# Side-chain replacements in a nanobody against N-acetylglutamate synthase

The target was a bacterial N-acetylglutamate synthase, or possibly one domain of it. Its binding site lay mainly on β-strands, with a few adjoining loops, and mixed hydrophobic, polar and charged side chains.

Target sequence: MNYNNRIFRGRTNSENGEVGGQTRFHYRQNDDRVWATYSGGEVVSGHLQGKVHADGSLEFVYHHENVDGELMAGRCVSTPSQDSAGTLVLKENWQWFTGDRTSGRSEVEEITDDS

Starting nanobody: QVQLVESGGGLVQAGGSLRLSCAASGLTFIIIFMGWFRQAPGKEREFVAAIFLNGTILYADSVKGRFTISRDNSKNTQYLQMNSLKPEDTAVYYCAAIASGLNTDDPLQEYWGQGTQVTVSS

Here is the predicted structure of the unmutated complex.
């Protein structure tokens, strides 16, 4: 799986998460190294970095500033799947390093750049 | 595997300073994240400060302006300079890292030091 120059948006998230439908992710990749910037909704500015595995799964750490000015950070395991329309969806299991250190689940979906 | 060894803890009066060190060692690995957490008696472990692979530095709000994290690349060592210490800073301070081997399918794993006690008397 190659994530380079692919764009995702938030689809669903646990109640304790900050990524939502207004959050956009711009992925880059070189070999097995992946990174992205993200922003929108509750997120002012974010960055993630990690690895892509041979099966297309991702492991990364992330950090962002939220709209309340708080700096948030955590880690995530991301698994690619397709929905019934054939859209690439990343199923994410994440955990905060910061705050109350809770965990959650989210989904982000690939979009074409039409914003 | 990665090993993390903390040092530099101790007893200090309020307003004082301490410098913590965390040395990372082990076989071939890439560190994606390295930072500090602390745990006071009866409390949950909380984030303090970290340096990410891209060079970004984060601090918990409670320590901003008082603590400074830095890195000595030649020694694989991170430092936490703690100034203007308060009794509320009393805790065991843990170094933590997220790292993996160099192979594509090597997973990211969490590594923790044994902790160093910091006690700030009023």
């Amino acid at each position: 799986m190659n994530y380079n120059n692919r764009i995702f948006r938030g689809r669903t998230n646990s109640e304790n998460g900050e990524v939502g439908g207004q959050t956009r992710f711009h992925y880059r990749q070189n070999d097995d190294r992946v990174w992205a910037t993200y922003s929108g909704g509750e997120v002012v500015s974010g960055h993630l970095q990690g690895k892509v595995h041979a099966d297309g799964s991702l492991e990364f750490v992330y950090h962002h500033e939220n709209v309340d000015g708080e700096l948030m950070a955590g880690r995530c395991v991301s698994t690619p799947s397709q929905d019934s329309a054939g859209t690439l969806v990343l199923k994410e299991n994440w955990q905060w390093f910061t705050g109350d250190r809770t965990s959650g689940r989210s989904e982000v979906e690939e979009i074409t750049d039409d914003s | 595997q990665v090993q993390l060894v903390e040092s530099g803890g101790g007893l200090v009066q309020a307003g004082g300073s301490l410098r913590l060190s965390c040395a990372a060692s082990g076989l071939t690995f890439i560190i994606i994240f390295m930072g500090w957490f602390r745990q006071a008696p009866g409390k949950e472990r909380e984030f303090v400060a970290a340096i990410f692979l891209n060079g970004t530095i984060l601090y918990a709000d409670s320590v901003k302006g008082r603590f400074t994290i830095s890195r000595d690349n030649s020694k694989n060592t991170q430092y936490l300079q703690m100034n203007s210490l308060k009794p509320e800073d009393t805790a065991v301070y843990y170094c933590a890292a997220i790292a993996s081997g160099l192979n594509t399918d090597d997973p990211l794993q969490e590594y923790w030091g044994q902790g160093t006690q910091v006690t700030v008397s009023s």

Numbering runs sequentially along each chain, without an antibody scheme. All structures were predicted, and every effect was computed by comparing modelled interfaces, not measured. Each mutant was built from the best design so far, the incumbent, and judged against it.

## F52I+L108P

The binder's Phe52, in CDR2, lay against target Val61 and His63. Its Leu108, in CDR3, touched target Lys51 and Glu59, with a backbone hydrogen bond to the latter. Replacing both greatly reduced predicted binding. No reliable pose emerged. Proline cannot donate a backbone hydrogen bond and isoleucine lacks a ring, so either replacement could have been responsible.

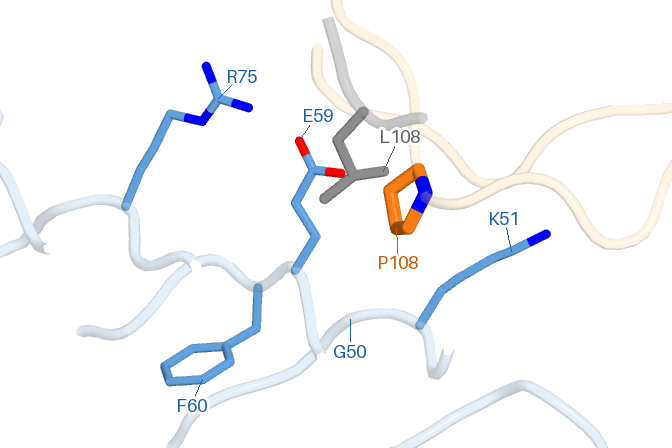
L108P near target Lys51, Glu59 and Arg75, with the old side chain gray, the new one orange and target residues blue. Dashes in these pictures mark polar contacts in a single prediction; the discussion ignores those that don't recur across predictions.

## L53E

Leu53 of CDR2 rested on target Gln49. Glutamate was predicted to be harmless, and the incumbent stayed. It kept that contact and formed a salt bridge with target Arg33, a gain perhaps offset by packing lost at binder Asn54 and Leu58.

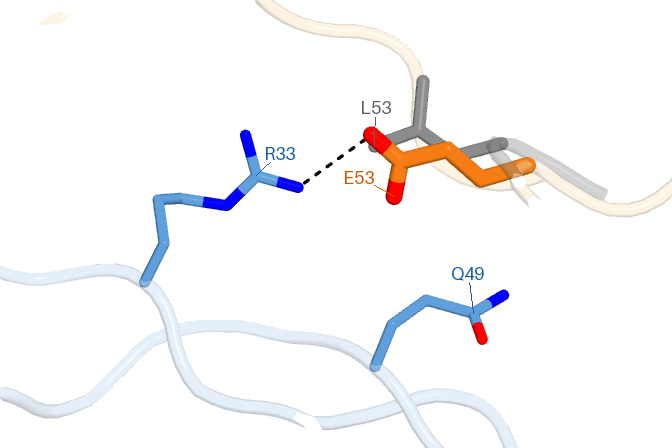
L53E beside target Arg33 and Gln49.

## F52S

Serine replaced the binder ring that covered target Val61 and His63. The mutant scored below the incumbent. Ser52 only grazed target Gln49, and several contacts elsewhere disappeared, suggesting that a small polar group could not fill the ring's place.

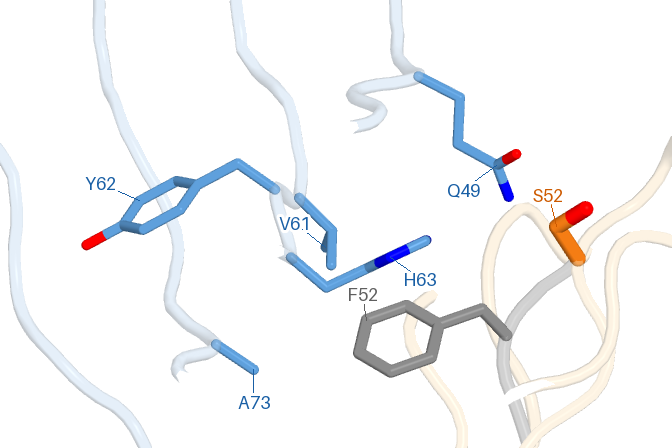
F52S with target Gln49, Val61 and His63.

## D105F+E110Y

In CDR3, Asp105 hydrogen-bonded to the backbone of target Ala54, and Glu110 formed a salt bridge with target Arg75. Making both aromatic was predicted to be harmful. Phe105 lay against target Asp32, His53 and Ala54, while Tyr110 touched target Arg75 and hydrogen-bonded to Glu59. These contacts may not have repaid the loss of the charge pair.

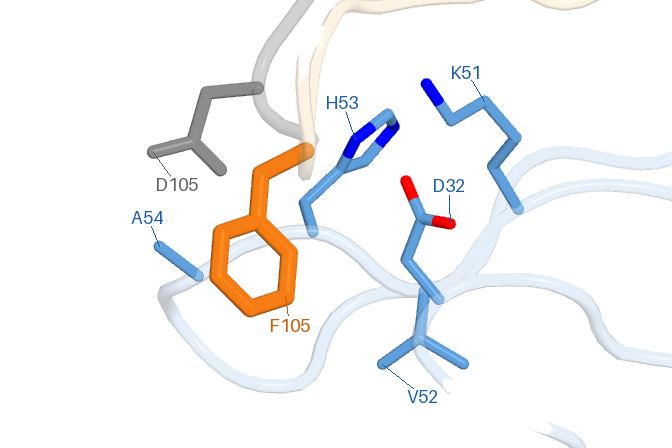
D105F with target Asp32, His53 and Ala54.

## L58Y+L108V

Leu58 of CDR2 touched target His63 and Leu71, and binder Leu108 sat against target Lys51 and Glu59. With tyrosine and valine in their places, the nanobody was predicted to bind far more weakly. It could not be placed with confidence, so contacts offered no explanation.

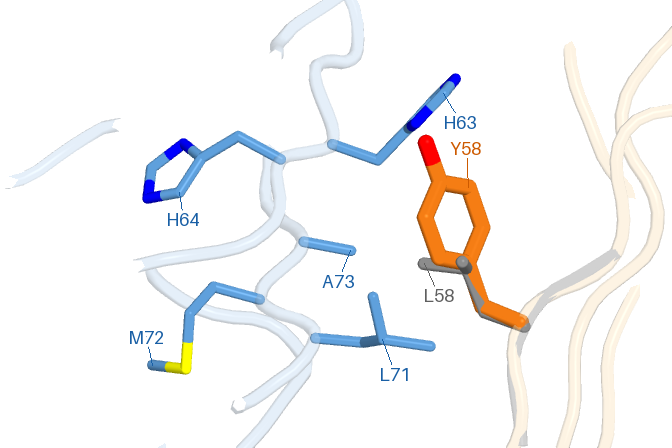
L58Y laid onto the earlier design's pose, near target His63, Leu71 and Ala73.

## N54D

Asn54 of CDR2 touched target His47 and Gln49, with a hydrogen bond to the first and a backbone hydrogen bond to the second. Aspartate was predicted to be helpful, and this mutant became the incumbent. Asp54 stayed against Gln49 and hydrogen-bonded to target His63. A carboxylate plausibly suited a spot flanked by histidines, which can donate hydrogen bonds.

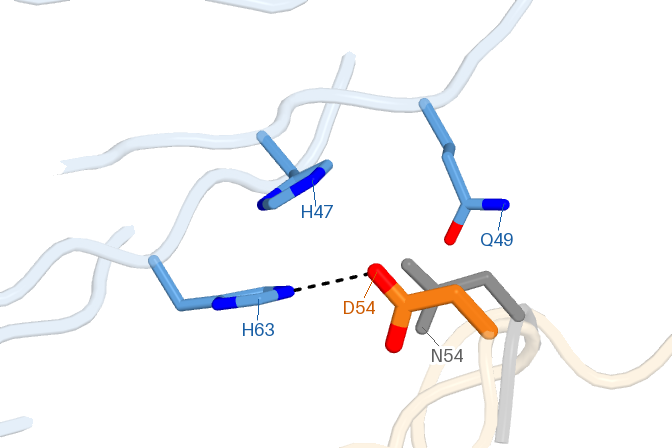
N54D among target His47, Gln49 and His63.

## S100G+D106E

Both CDR3 residues hydrogen-bonded to target Lys51, Asp106 through a backbone interaction. Predicted binding improved with their replacement, and the pair was carried forward. Gly100 had no steady contact and Glu106 only brushed target Lys51 and His53, so direct contacts did not explain the gain. Binder Ile32 shifted onto target Gly50 and Phe60, hinting that the altered loop let the nanobody settle differently.

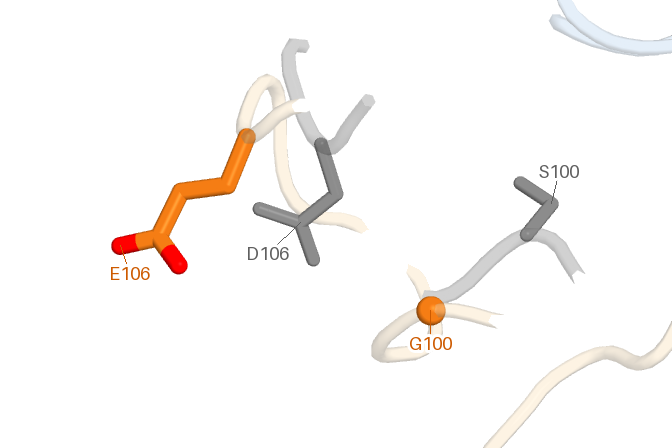
S100G+D106E, with the earlier binder laid onto the mutant's pose and no target residue close enough to draw.

## F52I+T104I

Binder Phe52 now covered target Val61, His63 and Ala73, while Thr104 of CDR3 made a backbone hydrogen bond to target Lys51. Isoleucine at both positions was predicted to be very damaging. No dependable pose was found. Loss of the ring was a likely contributor, given the F52S result, although T104I was never tested alone.

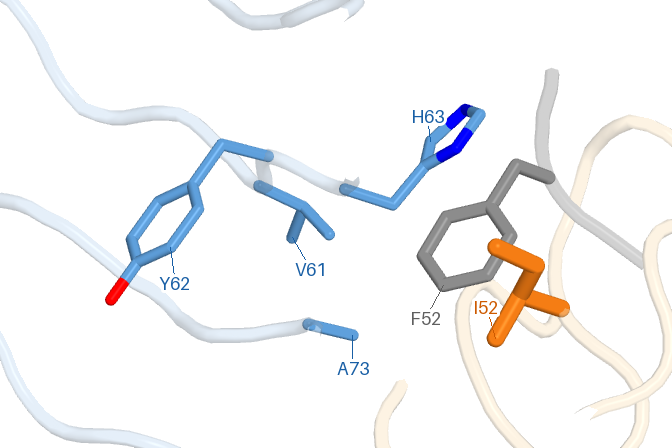
F52I with target Val61, His63 and Ala73.

## I30W+F33I

In CDR1, Ile30 touched target Arg33, and Phe33 spanned target Val61 and Phe97. The double mutant scored far below the incumbent. Trp30 reached further, to target Gly50 and Lys51, but Ile33 lost Val61, and the binder's framework Phe37 parted from Phe97. Poorer coverage of this hydrophobic patch may have outweighed the additions.

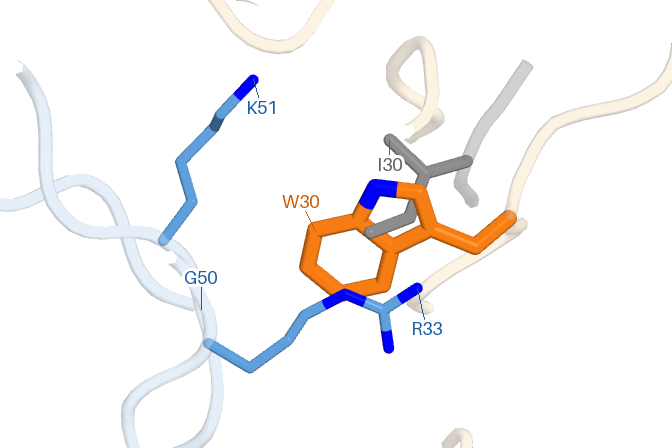
I30W near target Arg33, Gly50 and Lys51.

## P107H+E110Q

Pro107 of CDR3 lightly touched target His53 and Glu59, and binder Glu110 paired with target Arg75. Predicted binding was sharply reduced in the mutant. His107 found no steady partner, and Gln110 lay instead against target Glu70 and Leu71. Losing the salt bridge, the proline's rigidity or both may have displaced the loop.

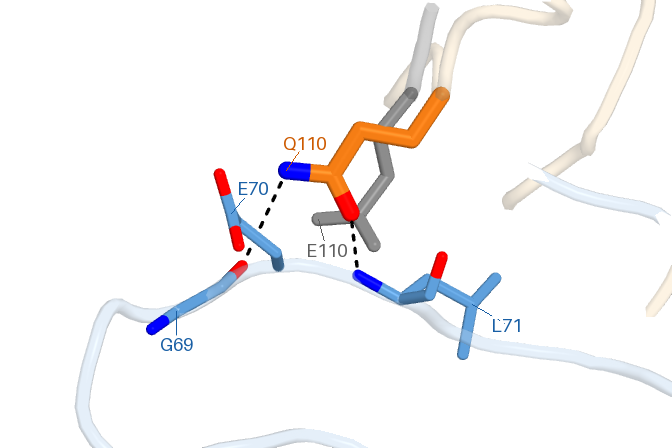
E110Q near target Gly69, Glu70 and Leu71, with the earlier binder laid onto the mutant's pose.

## F33W+L53Y

These replacements enlarged binder Phe33, which lay on target Val61 and Phe97, and binder Leu53, which lay on target Gln49. Together they were predicted to be very harmful. Trp33 kept both partners, but Tyr53 scarcely reached Gln49, and binder Phe37 lost target Phe97. The extra bulk may have disturbed neighbouring packing.

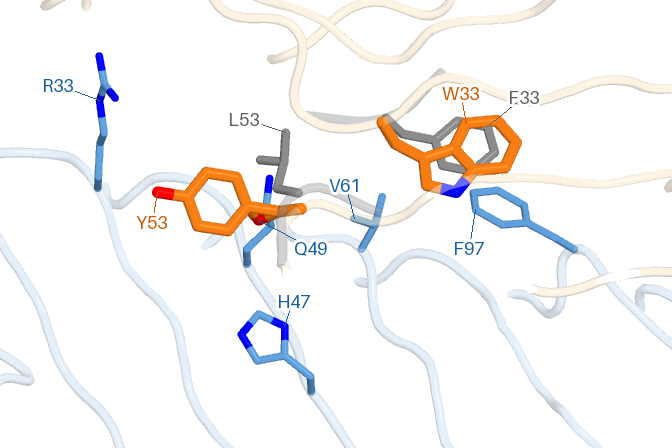
F33W+L53Y with target Gln49, Val61 and Phe97.

## F33Y+L53N

The same binder positions, facing target Val61, Phe97 and Gln49, received more polar side chains. This mutant was predicted to bind much more weakly. Tyr33 retained the ring contacts, whereas Asn53 only skimmed Gln49. A poorly accommodated hydroxyl or the loss of leucine's packing could have accounted for the result.

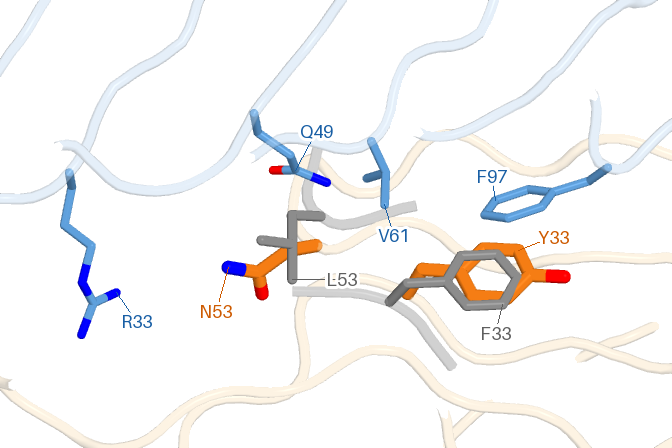
F33Y+L53N with target Arg33, Gln49, Val61 and Phe97.

## L108H

Binder Leu108, which rested on target Lys51 and Glu59, was replaced on its own. Histidine was predicted to be severely damaging, and the pose became uncertain. Since mutants carrying proline or valine here had fared similarly, leucine's particular length and nonpolar shape probably helped to seat CDR3.

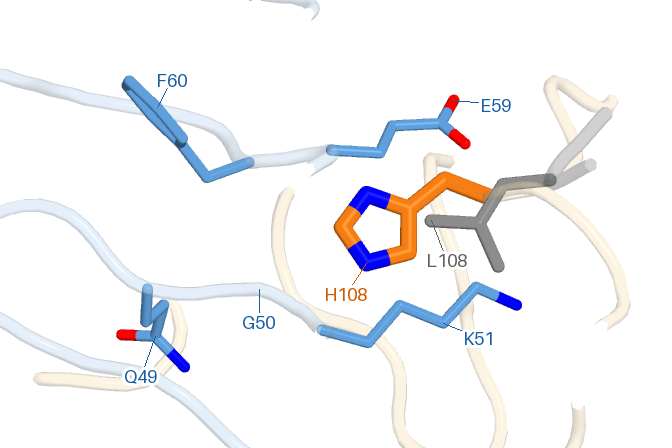
L108H near target Lys51, Glu59 and Phe60.

## I32L+I98W

Ile32 of CDR1 contacted target Gly50, Phe60 and Val61, and Ile98 of CDR3 contacted target Arg75 and Phe97. The replacements were predicted to be advantageous, giving a new incumbent. Leu32 kept only Gly50, while Trp98 spread across target Glu59, Phe60, Val61, Arg75 and Val77. The broad indole plausibly suited this strand surface, though the two replacements were not tested separately.

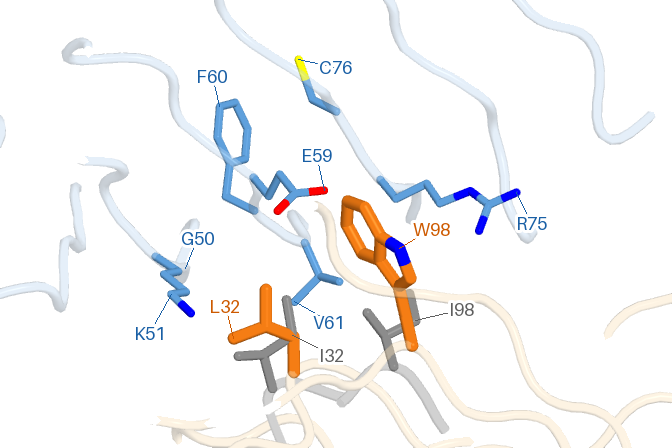
I32L+I98W with target Gly50, Glu59, Phe60, Val61 and Arg75.

## F33W+E106Y

Binder Phe33 now touched only target Phe97, and binder Glu106 grazed target His53 and Glu59. The mutant scored far below the incumbent. Trp33 added target Val61 and Tyr106 remained peripheral, but binder Trp98 lost target Val77, and CDR3 lost backbone hydrogen bonds to target Lys51 and His53. One or both larger rings may have pushed that loop out of place.

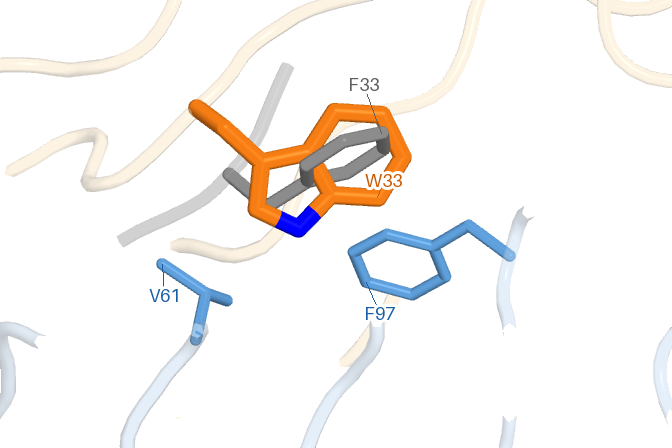
F33W beside target Val61 and Phe97.

## L58I+L102Y

Binder Leu58 lay against target Leu71, whereas Leu102 of CDR3 had no steady partner. Predicted binding was essentially unchanged, and the replacements were not kept. Ile58 touched target His63 as well as Leu71, and Tyr102 just reached target Arg33, consistent with one conservative exchange and one peripheral change.

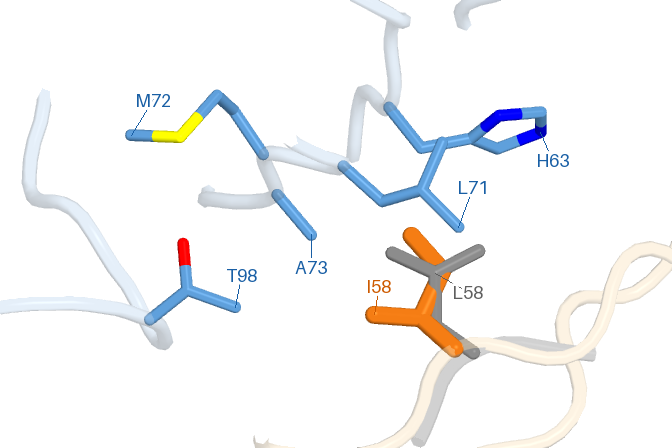
L58I near target His63, Leu71 and Ala73.

## W98K

Lysine replaced the binder indole that stretched from target Glu59, Phe60 and Val61 to Arg75 and Val77. The change greatly reduced predicted binding. Lys98 retained only Val61, which suggested that broad coverage mattered here. A positive charge near target Arg75 may have added to the cost.

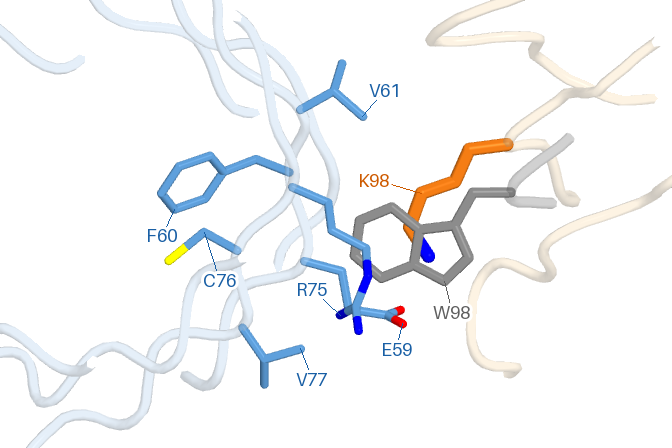
W98K with target Glu59, Val61, Arg75 and Val77.

## G101D

Gly101 of CDR3 made only glancing contact with target Lys51. Aspartate was predicted to be tolerated, but did not displace the incumbent. It remained equally marginal and formed no salt bridge, so proximity to an opposite charge was apparently not enough.

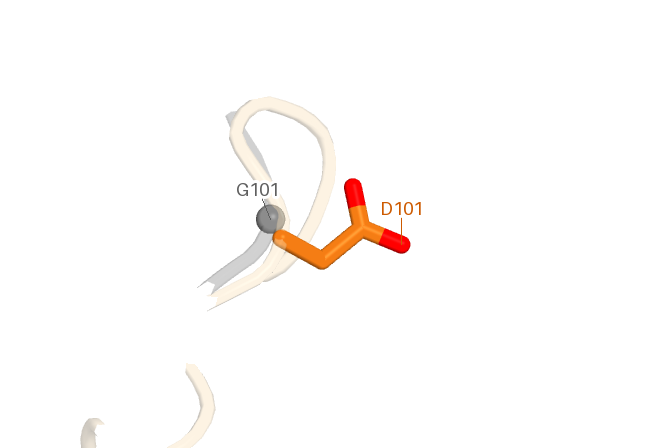
G101D, with no target residue near enough to be shown.

## L53D+W98N

Binder Leu53 rested on target Gln49, and binder Trp98 covered the strands around target Val61 and Arg75. Replacing both was predicted to be very harmful. Asp53 gained a salt bridge with target Arg33, but Asn98 touched only Val61. Loss of the indole was the likelier cause, judging from L53E and W98K.

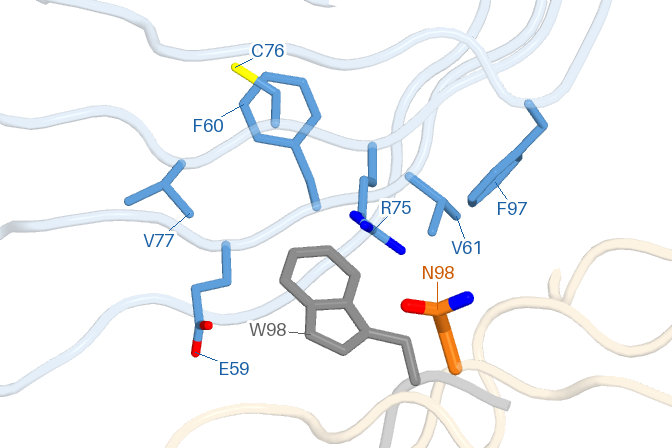
W98N with target Glu59, Val61, Arg75 and Phe97.

## The resulting design

The best design carried I32L+N54D+I98W+S100G+D106E. It scored far above the starting nanobody, and its interface was predicted with confidence.

Final sequence: QVQLVESGGGLVQAGGSLRLSCAASGLTFIILFMGWFRQAPGKEREFVAAIFLDGTILYADSVKGRFTISRDNSKNTQYLQMNSLKPEDTAVYYCAAWAGGLNTDEPLQEYWGQGTQVTVSS

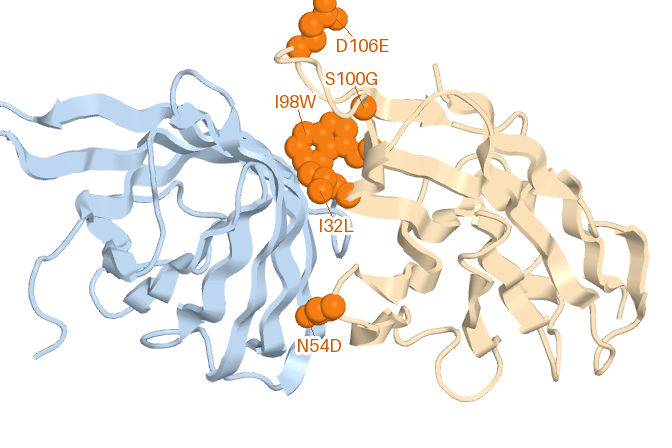
The whole final complex, with the target pale blue, the binder pale orange and side chains that differ from the start as orange spheres.

## What the target wanted from a binder

The predictions favored aromatic coverage of the strands and an adjoining loop: binder Trp98 over target Val61, Arg75 and their neighbours, binder Phe52 against target His63 and Ala73, and binder Phe33, with framework Phe37 and Phe47, around target Phe97. They also favored leucine at binder position 108, against target Glu59. Acidic side chains were preferred where they had definite partners, as binder Asp54 had in target His47 and His63. Binder Glu110 probably served likewise opposite target Arg75, although it was only replaced alongside other residues.

The predictions argued against small or polar replacements at binder positions 52 and 98, and against disturbing Leu108. Every mutant altered at binder Phe33 also scored far lower, though each carried a second replacement. Binder positions 53, 58, 101 and 102 allowed some variation, but an extra contact, even a salt bridge, did not by itself ensure tighter predicted binding.